# Varying a helical minibinder against a bacterial DUF2249 protein

The site on this bacterial DUF2249 domain-containing protein poses a problem of mixed chemistry. On a largely helical surface, aromatic and aliphatic side chains lie among charged and polar ones. A binder has to cover the nonpolar parts while leaving each polar group either a partner or access to water.

Target sequence: MIKPRQEEEWDMSEQTASSTQNEIDVRQLIPIKRHEKIFQLVDALAPGASFVLVNDHDPKPLYYQLEAEHPKQFSWTYVEKGPSVWRVEIGRISKAV

Starting minibinder, 93 residues: SRIVRRARRLFEEAARRFGVEGAERALDELEERLREFIEELPRGDPEAVLIRMKESLMKIAVKYIKKVEDPELRWRAYEIFIEIANEIAAALQ

Predicted starting complex, target first:
């Protein structure tokens, strides 16, 4: 159950993922906002650019979605593999292979 | 096998829930690959075999999930199918 105090897009400081050293931390976001933010970040990736997604669980569903729907367009590198913190570097390949 | 029947039921329910077309063919492929990994398990490194099993099952599943038109349902289907694959791997340990 989502708490009644949930603010939509107006709580920018809480719903803006923290960014340090090319890291985007989504752990503070509720699940629906987390999905929205992740796809915004992926869609905004310029060729050759990358970011590190910081999550509280393995974001493996995103991996399979990128591989199935956008084959050979993204790179995926685990930086930290849990158990409580997961870091994945996600990049957009600068040229299609 | 008891594990294979359970796995098929879990995947079938998920495929129905998310409107995955071609479900019977997908379920047949998943079941066949699962049986092969179960036979391999006592002959190999179990951790390595189970990792390859989960990846192979998902490789099959995504061929069908990507055809789901609704992107929200596709996202949820990827999540649920991974959870099922993990549950099967845990049951085989």
């Amino acid at each position: 159950m989502i708490k009644p105090r949930q603010e939509e897009e107006w709580d920018m400081s809480e719903q803006t993922a923290s960014s340090t050293q090319n890291e985007i931390d989504v752990r503070q976001l509720i699940p629906i906002k987390r999905h929205e933010k992740i796809f915004q970040l992926v869609d905004a990736l310029a060729p050759g650019a990358s970011f590190v997604l910081v999550n509280d669980h393995d974001p493996k569903p995103l991996y399979y979605q990128l591989e199935a729907e956008h084959p050979k367009q993204f790179s995926w590198t685990y930086v930290e593999k849990g158990p409580s913190v997961w870091r994945v570097e996600i990049g957009r390949i600068s040229k299609a292979v | 096998s008891r594990i294979v029947r359970r796995a098929r039921r879990l995947f079938e329910e998920a495929a129905r829930r998310f409107g995955v077309e071609g479900a019977e063919r997908a379920l047949d492929e998943l079941e066949e690959r699962l049986r092969e990994f179960i036979e391999e398990l006592p002959r190999g490194d179990p951790e390595a075999v189970l990792i390859r099993m989960k990846e192979s099952l998902m490789k099959i599943a995504v061929k069908y999930i990507k055809k789901v038109e609704d992107p929200e349902l596709r996202w949820r289907a990827y999540e649920i199918f991974i959870e099922i694959a993990n549950e099967i791997a845990a049951a085989l340990q």

The structures and outcomes described here come from a computational model and, however plausible, have not been measured. Each round modifies the best design so far and is compared with it. Target residues are labelled as such, and all others belong to the binder.

## Round 1: E55D

E55, on helix 3, only grazes target Y64. Shortening it to aspartate is predicted to stabilize the complex greatly. D55 forms a hydrogen bond with that tyrosine, although V62 loses contact with it. The shorter side chain probably places the carboxylate better, with less flexibility to give up on binding. D55 is carried forward.

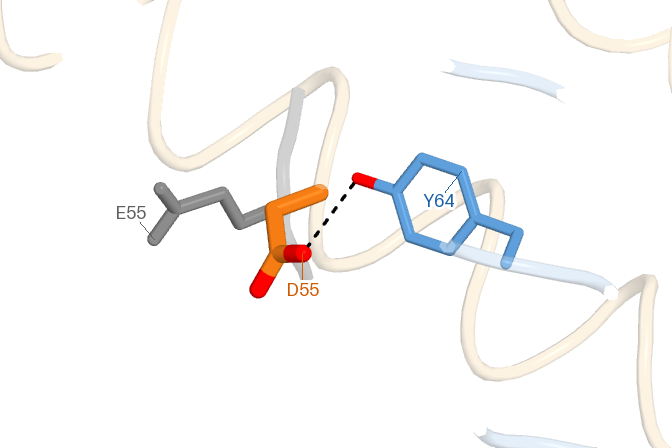
E55D beside target Y64, with the old side chain in gray, the new one in orange and the target in blue. Only one of the repeated predictions is pictured each time, with dashes for its possible hydrogen bonds; a bond that most other predictions lack is treated as absent in the text.

## Round 2: K54E, R74D, W75D

K54, on helix 3, brushes target Y64. On helix 4, R74 forms a salt bridge with target E69, and W75 rests against target H35 and F39. Making all three acidic is expected to hurt badly, and the model finds no reliable binding arrangement. Charge repulsion from target E69 and loss of the indole surface are plausible causes, but cannot be separated.

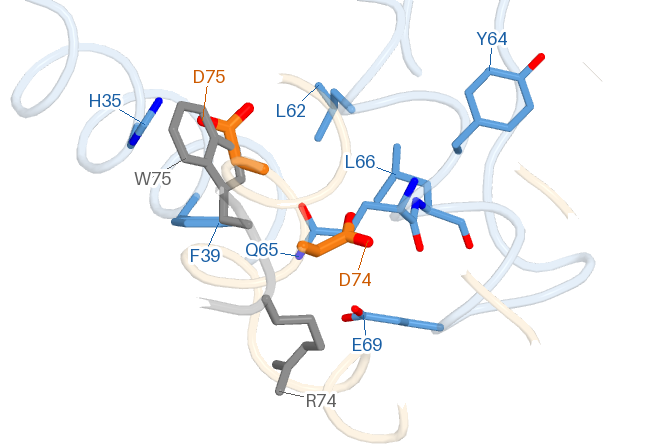
W75D and R74D superimposed on the earlier design's pose, with target H35, F39, L62, Y64, Q65, L66 and E69.

## Round 3: A7F, K66A, W75Q

A7, on helix 1, has no consistent target contact. K66, on helix 3, leans on target A68, while W75 covers target H35 and F39. Together the substitutions are predicted to destabilize the complex severely, leaving the binder's placement uncertain. This round and the previous one both remove W75, which suggests that its ring matters, though neither isolates it.

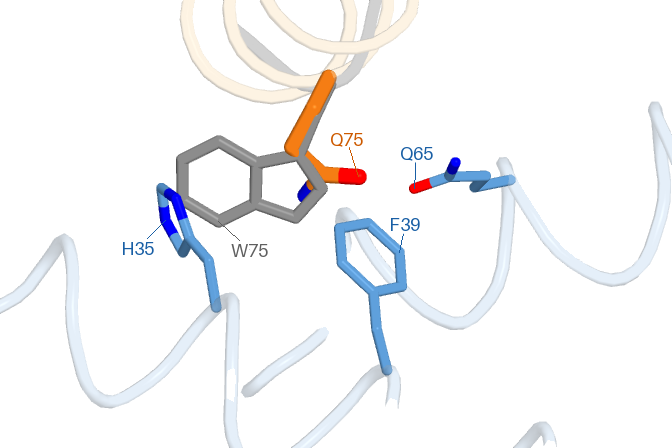
W75Q overlaid on the earlier design's pose, near target H35, F39 and Q65.

## Round 4: M58V

M58, on helix 3, lies against target Y64. Valine here is expected to hurt. It still touches the tyrosine, but Y78 loses its packing with target Y64 and E69. New contacts from K59, P71 and E72, to target Y64, F39 and H35 respectively, do not compensate. A short, branched side chain may seat the helices less well than flexible methionine.

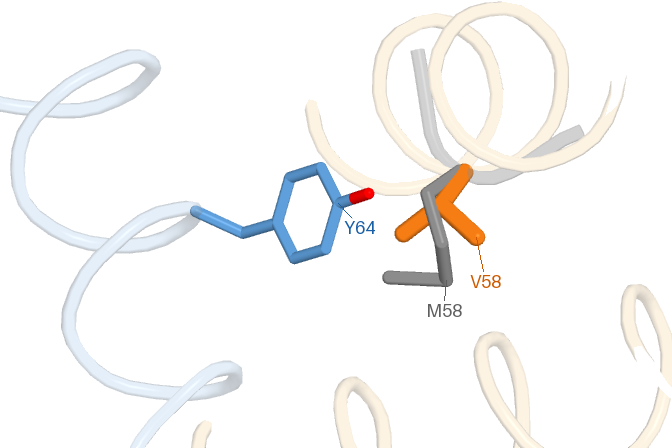
M58V next to target Y64.

## Round 5: I51E

I51 sits on helix 3 without lasting contact with the target. Replacing it with glutamate leaves predicted stability about the same. E51 also stays clear of the target, which probably explains why the new charge matters so little. The substitution is not kept.

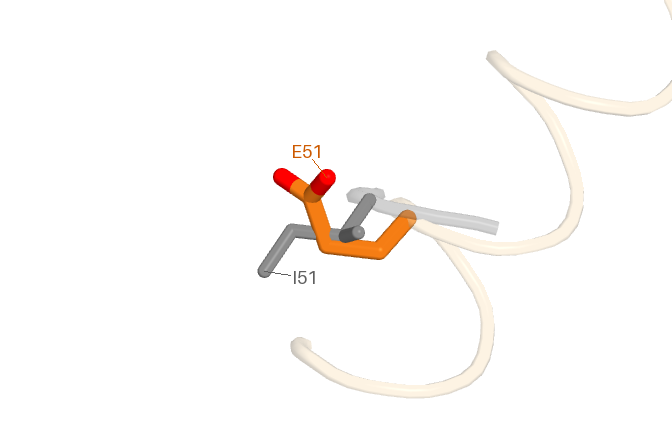
I51E, with no target residue near enough to draw.

## Round 6: M58L, E79Q, I82R

M58 contacts target Y64. On helix 4, E79 meets target P61, and I82 nestles against target K60, P61 and Y64. The combination is expected to hurt greatly, and no dependable pose emerges. Arginine may be unwelcome beside the target's lysine and nonpolar rings, but the other substitutions could contribute.

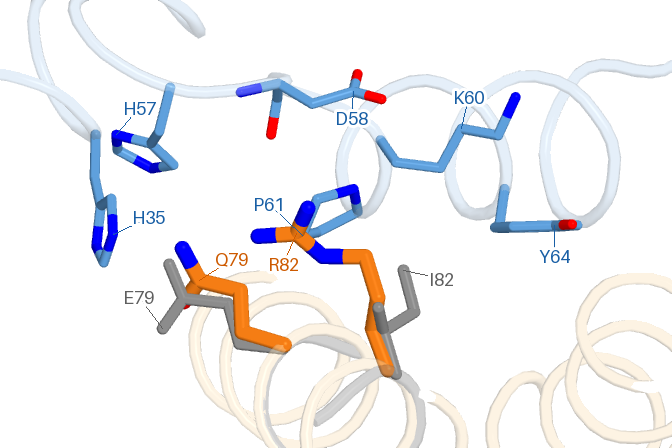
I82R and E79Q placed on the earlier design's pose, with target H35, H57, D58, K60, P61 and Y64.

## Round 7: I82W

This substitution changes only I82, which touches target K60, P61 and Y64. Tryptophan is predicted to stabilize the complex. Its partners are the same, so the likely gain is fuller coverage of the proline, tyrosine and lysine carbons by a broad indole. W82 joins D55 in the best design so far.

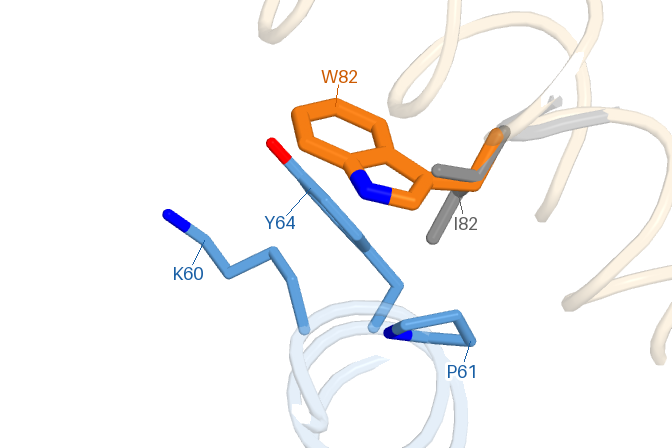
I82W against target K60, P61 and Y64.

## Round 8: V62L, R74K, Y78R

V62, on helix 3, contacts target A68, and R74 pairs with target E69. Y78, on helix 4, lies across target Y64, Q65 and E69 and hydrogen-bonds to that glutamate. Changing all three is predicted to destabilize the complex sharply.

L62 now meets target Y64, and K74 scarcely reaches target E69. R78 takes over the salt bridge and touches target Q65. K66 leaves target A68, while E72 gains target I32. A relocated charge pair apparently cannot replace the original packing, although no single substitution can be blamed.

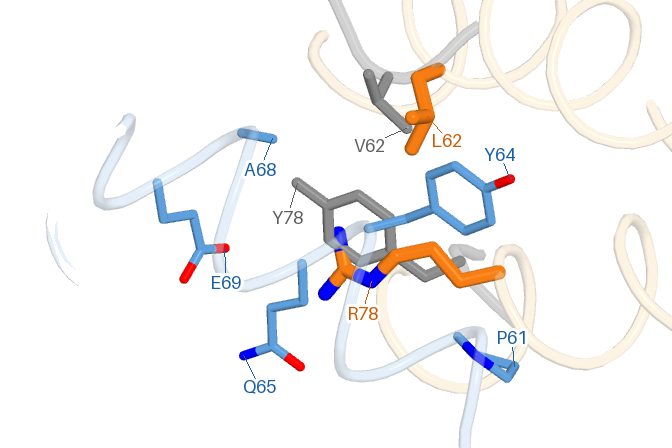
Y78R and V62L with target P61, Y64, Q65, A68 and E69.

## Round 9: M58F

M58, resting on target Y64, becomes phenylalanine. This is expected to hurt considerably. F58 reaches target P61 as well as Y64, D55 and K59 gain packing against that tyrosine, and D55 forms a salt bridge with target K60. However, V62, Y78 and E79 lose their contacts with target A68, Y64 and P61 respectively. The rigid ring seems to win local contacts at the expense of the wider fit.

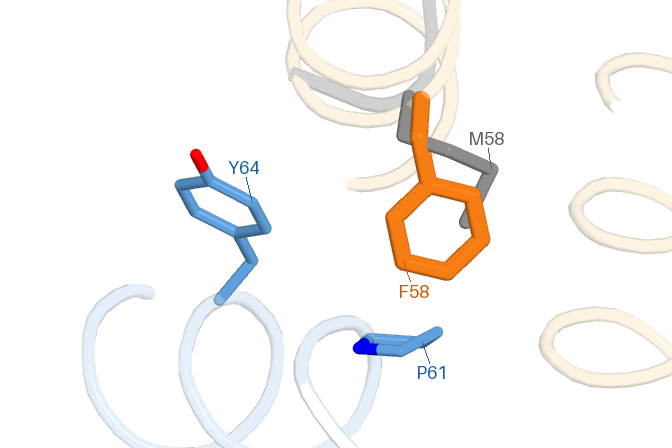
M58F near target P61 and Y64, with the old binder superimposed on the new pose.

## Round 10: W82A

W82 spans target K60, P61 and Y64. Cutting it back to alanine is predicted to destabilize the complex. A82 reaches only the proline, supporting the idea that this patch rewards a large nonpolar surface. W82 stays.

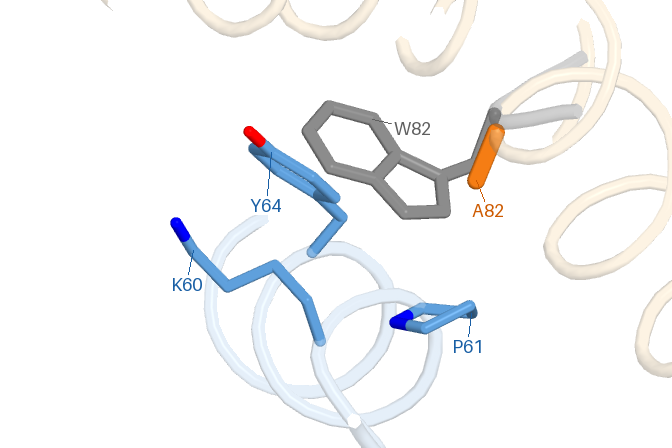
W82A beside target K60, P61 and Y64.

## Round 11: I51E, K54I, V62G

Along helix 3, I51 has no regular partner, K54 skims target Y64, and V62 sits against target A68. The three substitutions together are expected to help, and all are carried forward.

E51 remains off the interface, I54 and G62 only graze target Y64 and A68 respectively, and W82 gains contact with target D58. Glycine usually costs helix stability, but less bulk might let the binder settle differently. I51E alone makes little difference in round 5, which points toward the other two substitutions without separating them.

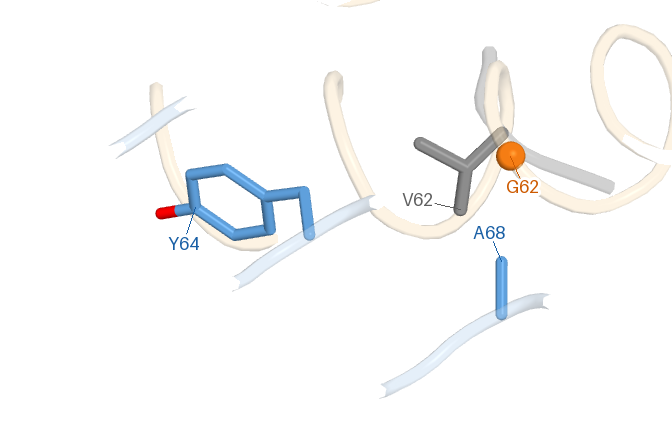
V62G near target Y64 and A68.

## Round 12: I54V

I54 makes only glancing contact with target Y64. Valine is expected neither to help nor to hurt. It is just as peripheral, although K59 gains contact with the same tyrosine. The extra carbon of isoleucine appears to matter little, and I54 remains.

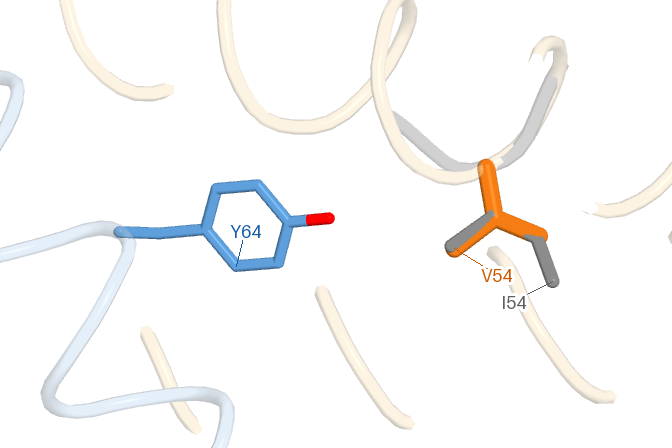
I54V alongside target Y64.

## Round 13: M58F, G62M, Y78N

M58 touches target Y64, and G62 lies at the edge of target A68. Y78 now covers target Y64, Q65, A68 and E69, retaining its hydrogen bond. This set is predicted to destabilize the complex greatly, and the model cannot place the binder with confidence. Added bulk on helix 3 and loss of the ring on helix 4 may both disrupt the fit.

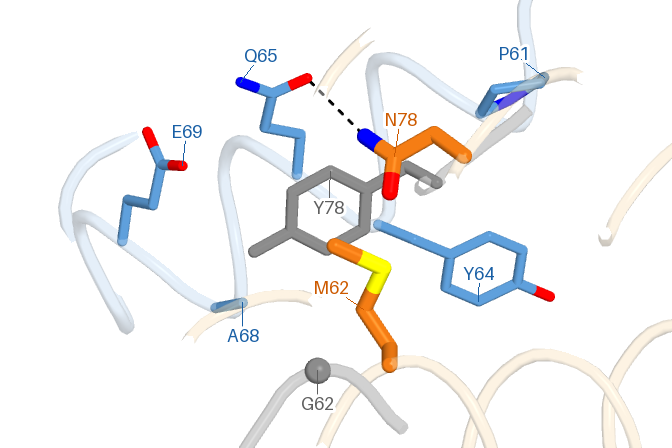
Y78N and G62M with target P61, Y64, Q65, A68 and E69.

## Round 14: D55G, E72K, Y78Q

D55 lies against target Y64 and hydrogen-bonds to it. E72, on helix 4, touches target I32, and Y78 spans target Y64, Q65, A68 and E69. Substituting all three is expected to hurt severely. The binder shifts, with G55 hardly reaching target Y64 and Q78 retaining only target Q65, while K72 still meets target I32. The lost hydrogen bonds and aromatic packing probably share responsibility.

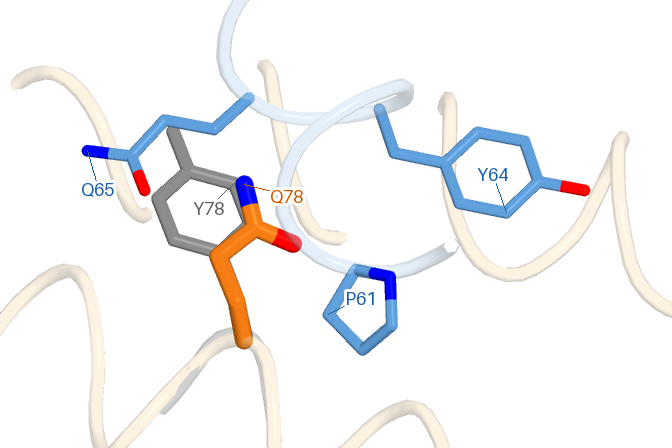
Y78Q with target P61, Y64 and Q65, the old binder overlaid on the new pose.

## Round 15: K66R, E72R, Y78N

K66 contacts target A68, E72 contacts target I32, and Y78 stretches from target Y64 to E69. The replacements are predicted to destabilize the complex markedly. R66 only brushes target A68 and E69, as R72 does target F39. N78 meets target P61 and Q65 without the former hydrogen bond, and W75 picks up target I38 and L62. Every variant lacking Y78 fares much worse, suggesting an important role, though it is never changed alone.

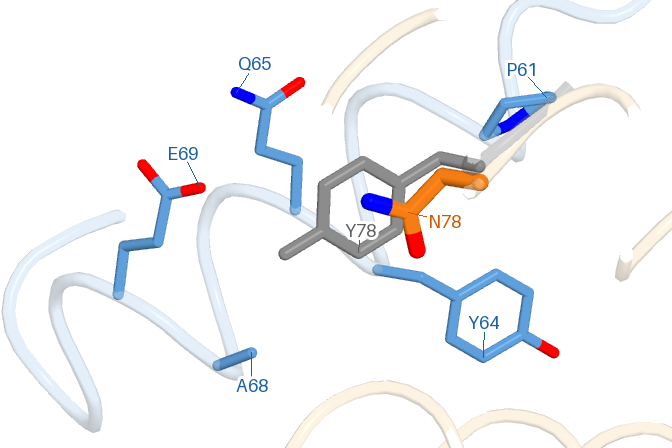
Y78N among target P61, Y64, Q65, A68 and E69.

## Round 16: E72D, R74K, E79W

On helix 4, E72 touches target I32, R74 pairs with target E69, and E79 rests on target P61. Predicted stability is essentially unchanged by these substitutions, and they are not kept. D72 nearly loses its contact, K74 preserves both packing and salt bridge, and W79 spreads over target H57, P59 and P61. Lysine seems adequate in this setting, though gains and losses could be cancelling.

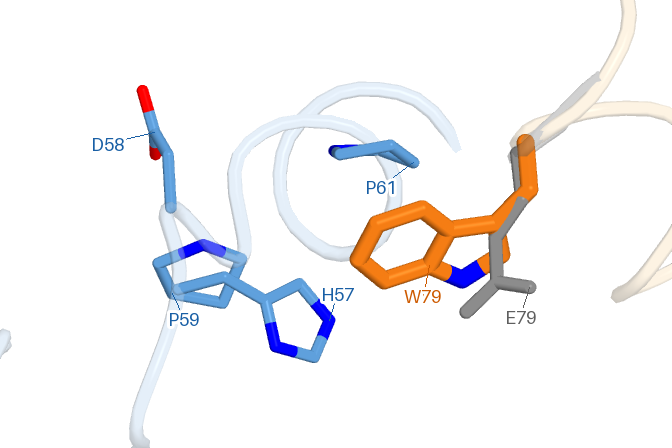
E79W with target H57, D58, P59 and P61.

## Round 17: R74Y

R74 lies along target E69 and offsets its charge. Tyrosine here is expected to hurt a great deal. Y74 contacts target Q65 and E69 and hydrogen-bonds to the glutamate, but the salt bridge is gone, and Y78 loses both its hydrogen bond and its packing with that residue. The new tyrosine appears to compete with Y78 for a partner that arginine can share.

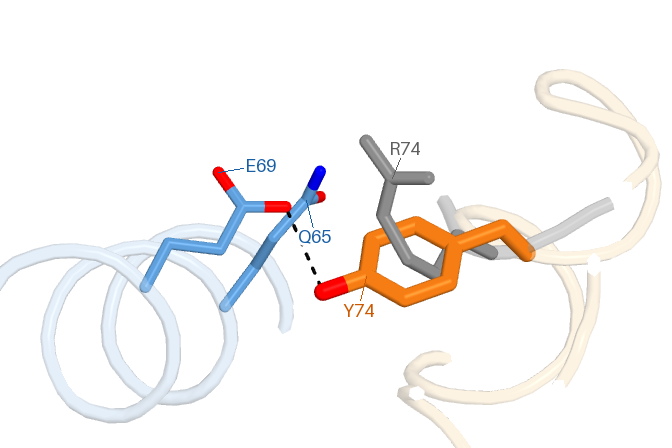
R74Y beside target Q65 and E69.

## Round 18: M58F

M58 still rests on target Y64, but unlike in round 9, the binder now carries E51, I54 and G62. In this setting phenylalanine is predicted to destabilize the complex, though less severely than before. F58 keeps the same partner, so the contacts do not explain the loss.

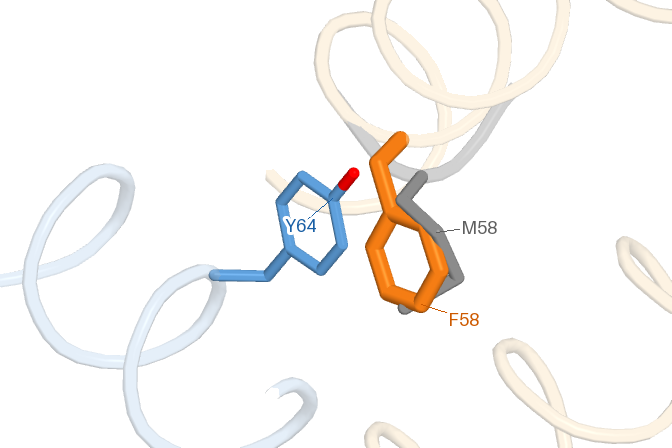
M58F against target Y64.

## The best design and what the target favors

The best design overall comes from round 11 and carries I51E, K54I, E55D, V62G and I82W. Together these are predicted to stabilize the complex greatly relative to the start.

Final sequence: SRIVRRARRLFEEAARRFGVEGAERALDELEERLREFIEELPRGDPEAVLERMIDSLMKIAGKYIKKVEDPELRWRAYEIFWEIANEIAAALQ

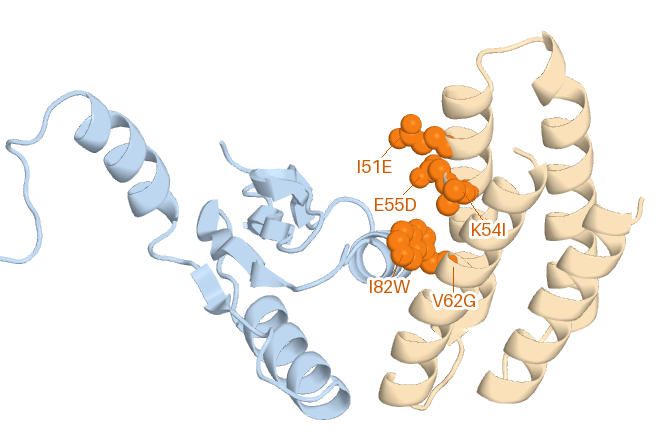
The whole final complex, with the target in pale blue, the binder in pale orange and side chains that differ from the start as orange spheres.

The predictions favor an interface in which helices 3 and 4 surround target Y64 and engage target E69. Single substitutions give the firmest guidance. Position 55 favors a short hydrogen-bond acceptor, aspartate, and position 58 favors flexible methionine over valine or phenylalanine. Position 82 does best with tryptophan across target D58, K60, P61 and Y64. Position 74 appears to need a positive charge paired with target E69.

Combined substitutions argue, less directly, for keeping aromatic W75 against target H35 and for keeping Y78, whose ring covers the target helix while its hydroxyl reaches target E69. K66, E72 and E79 add contacts of uncertain individual value. Positions 51 and 54 look tolerant, and glycine is accommodated at 62.

The predictions discourage stripping away the aromatic side chains, removing the positive charge at 74, or accepting new contacts that pull Y78 away from its partners.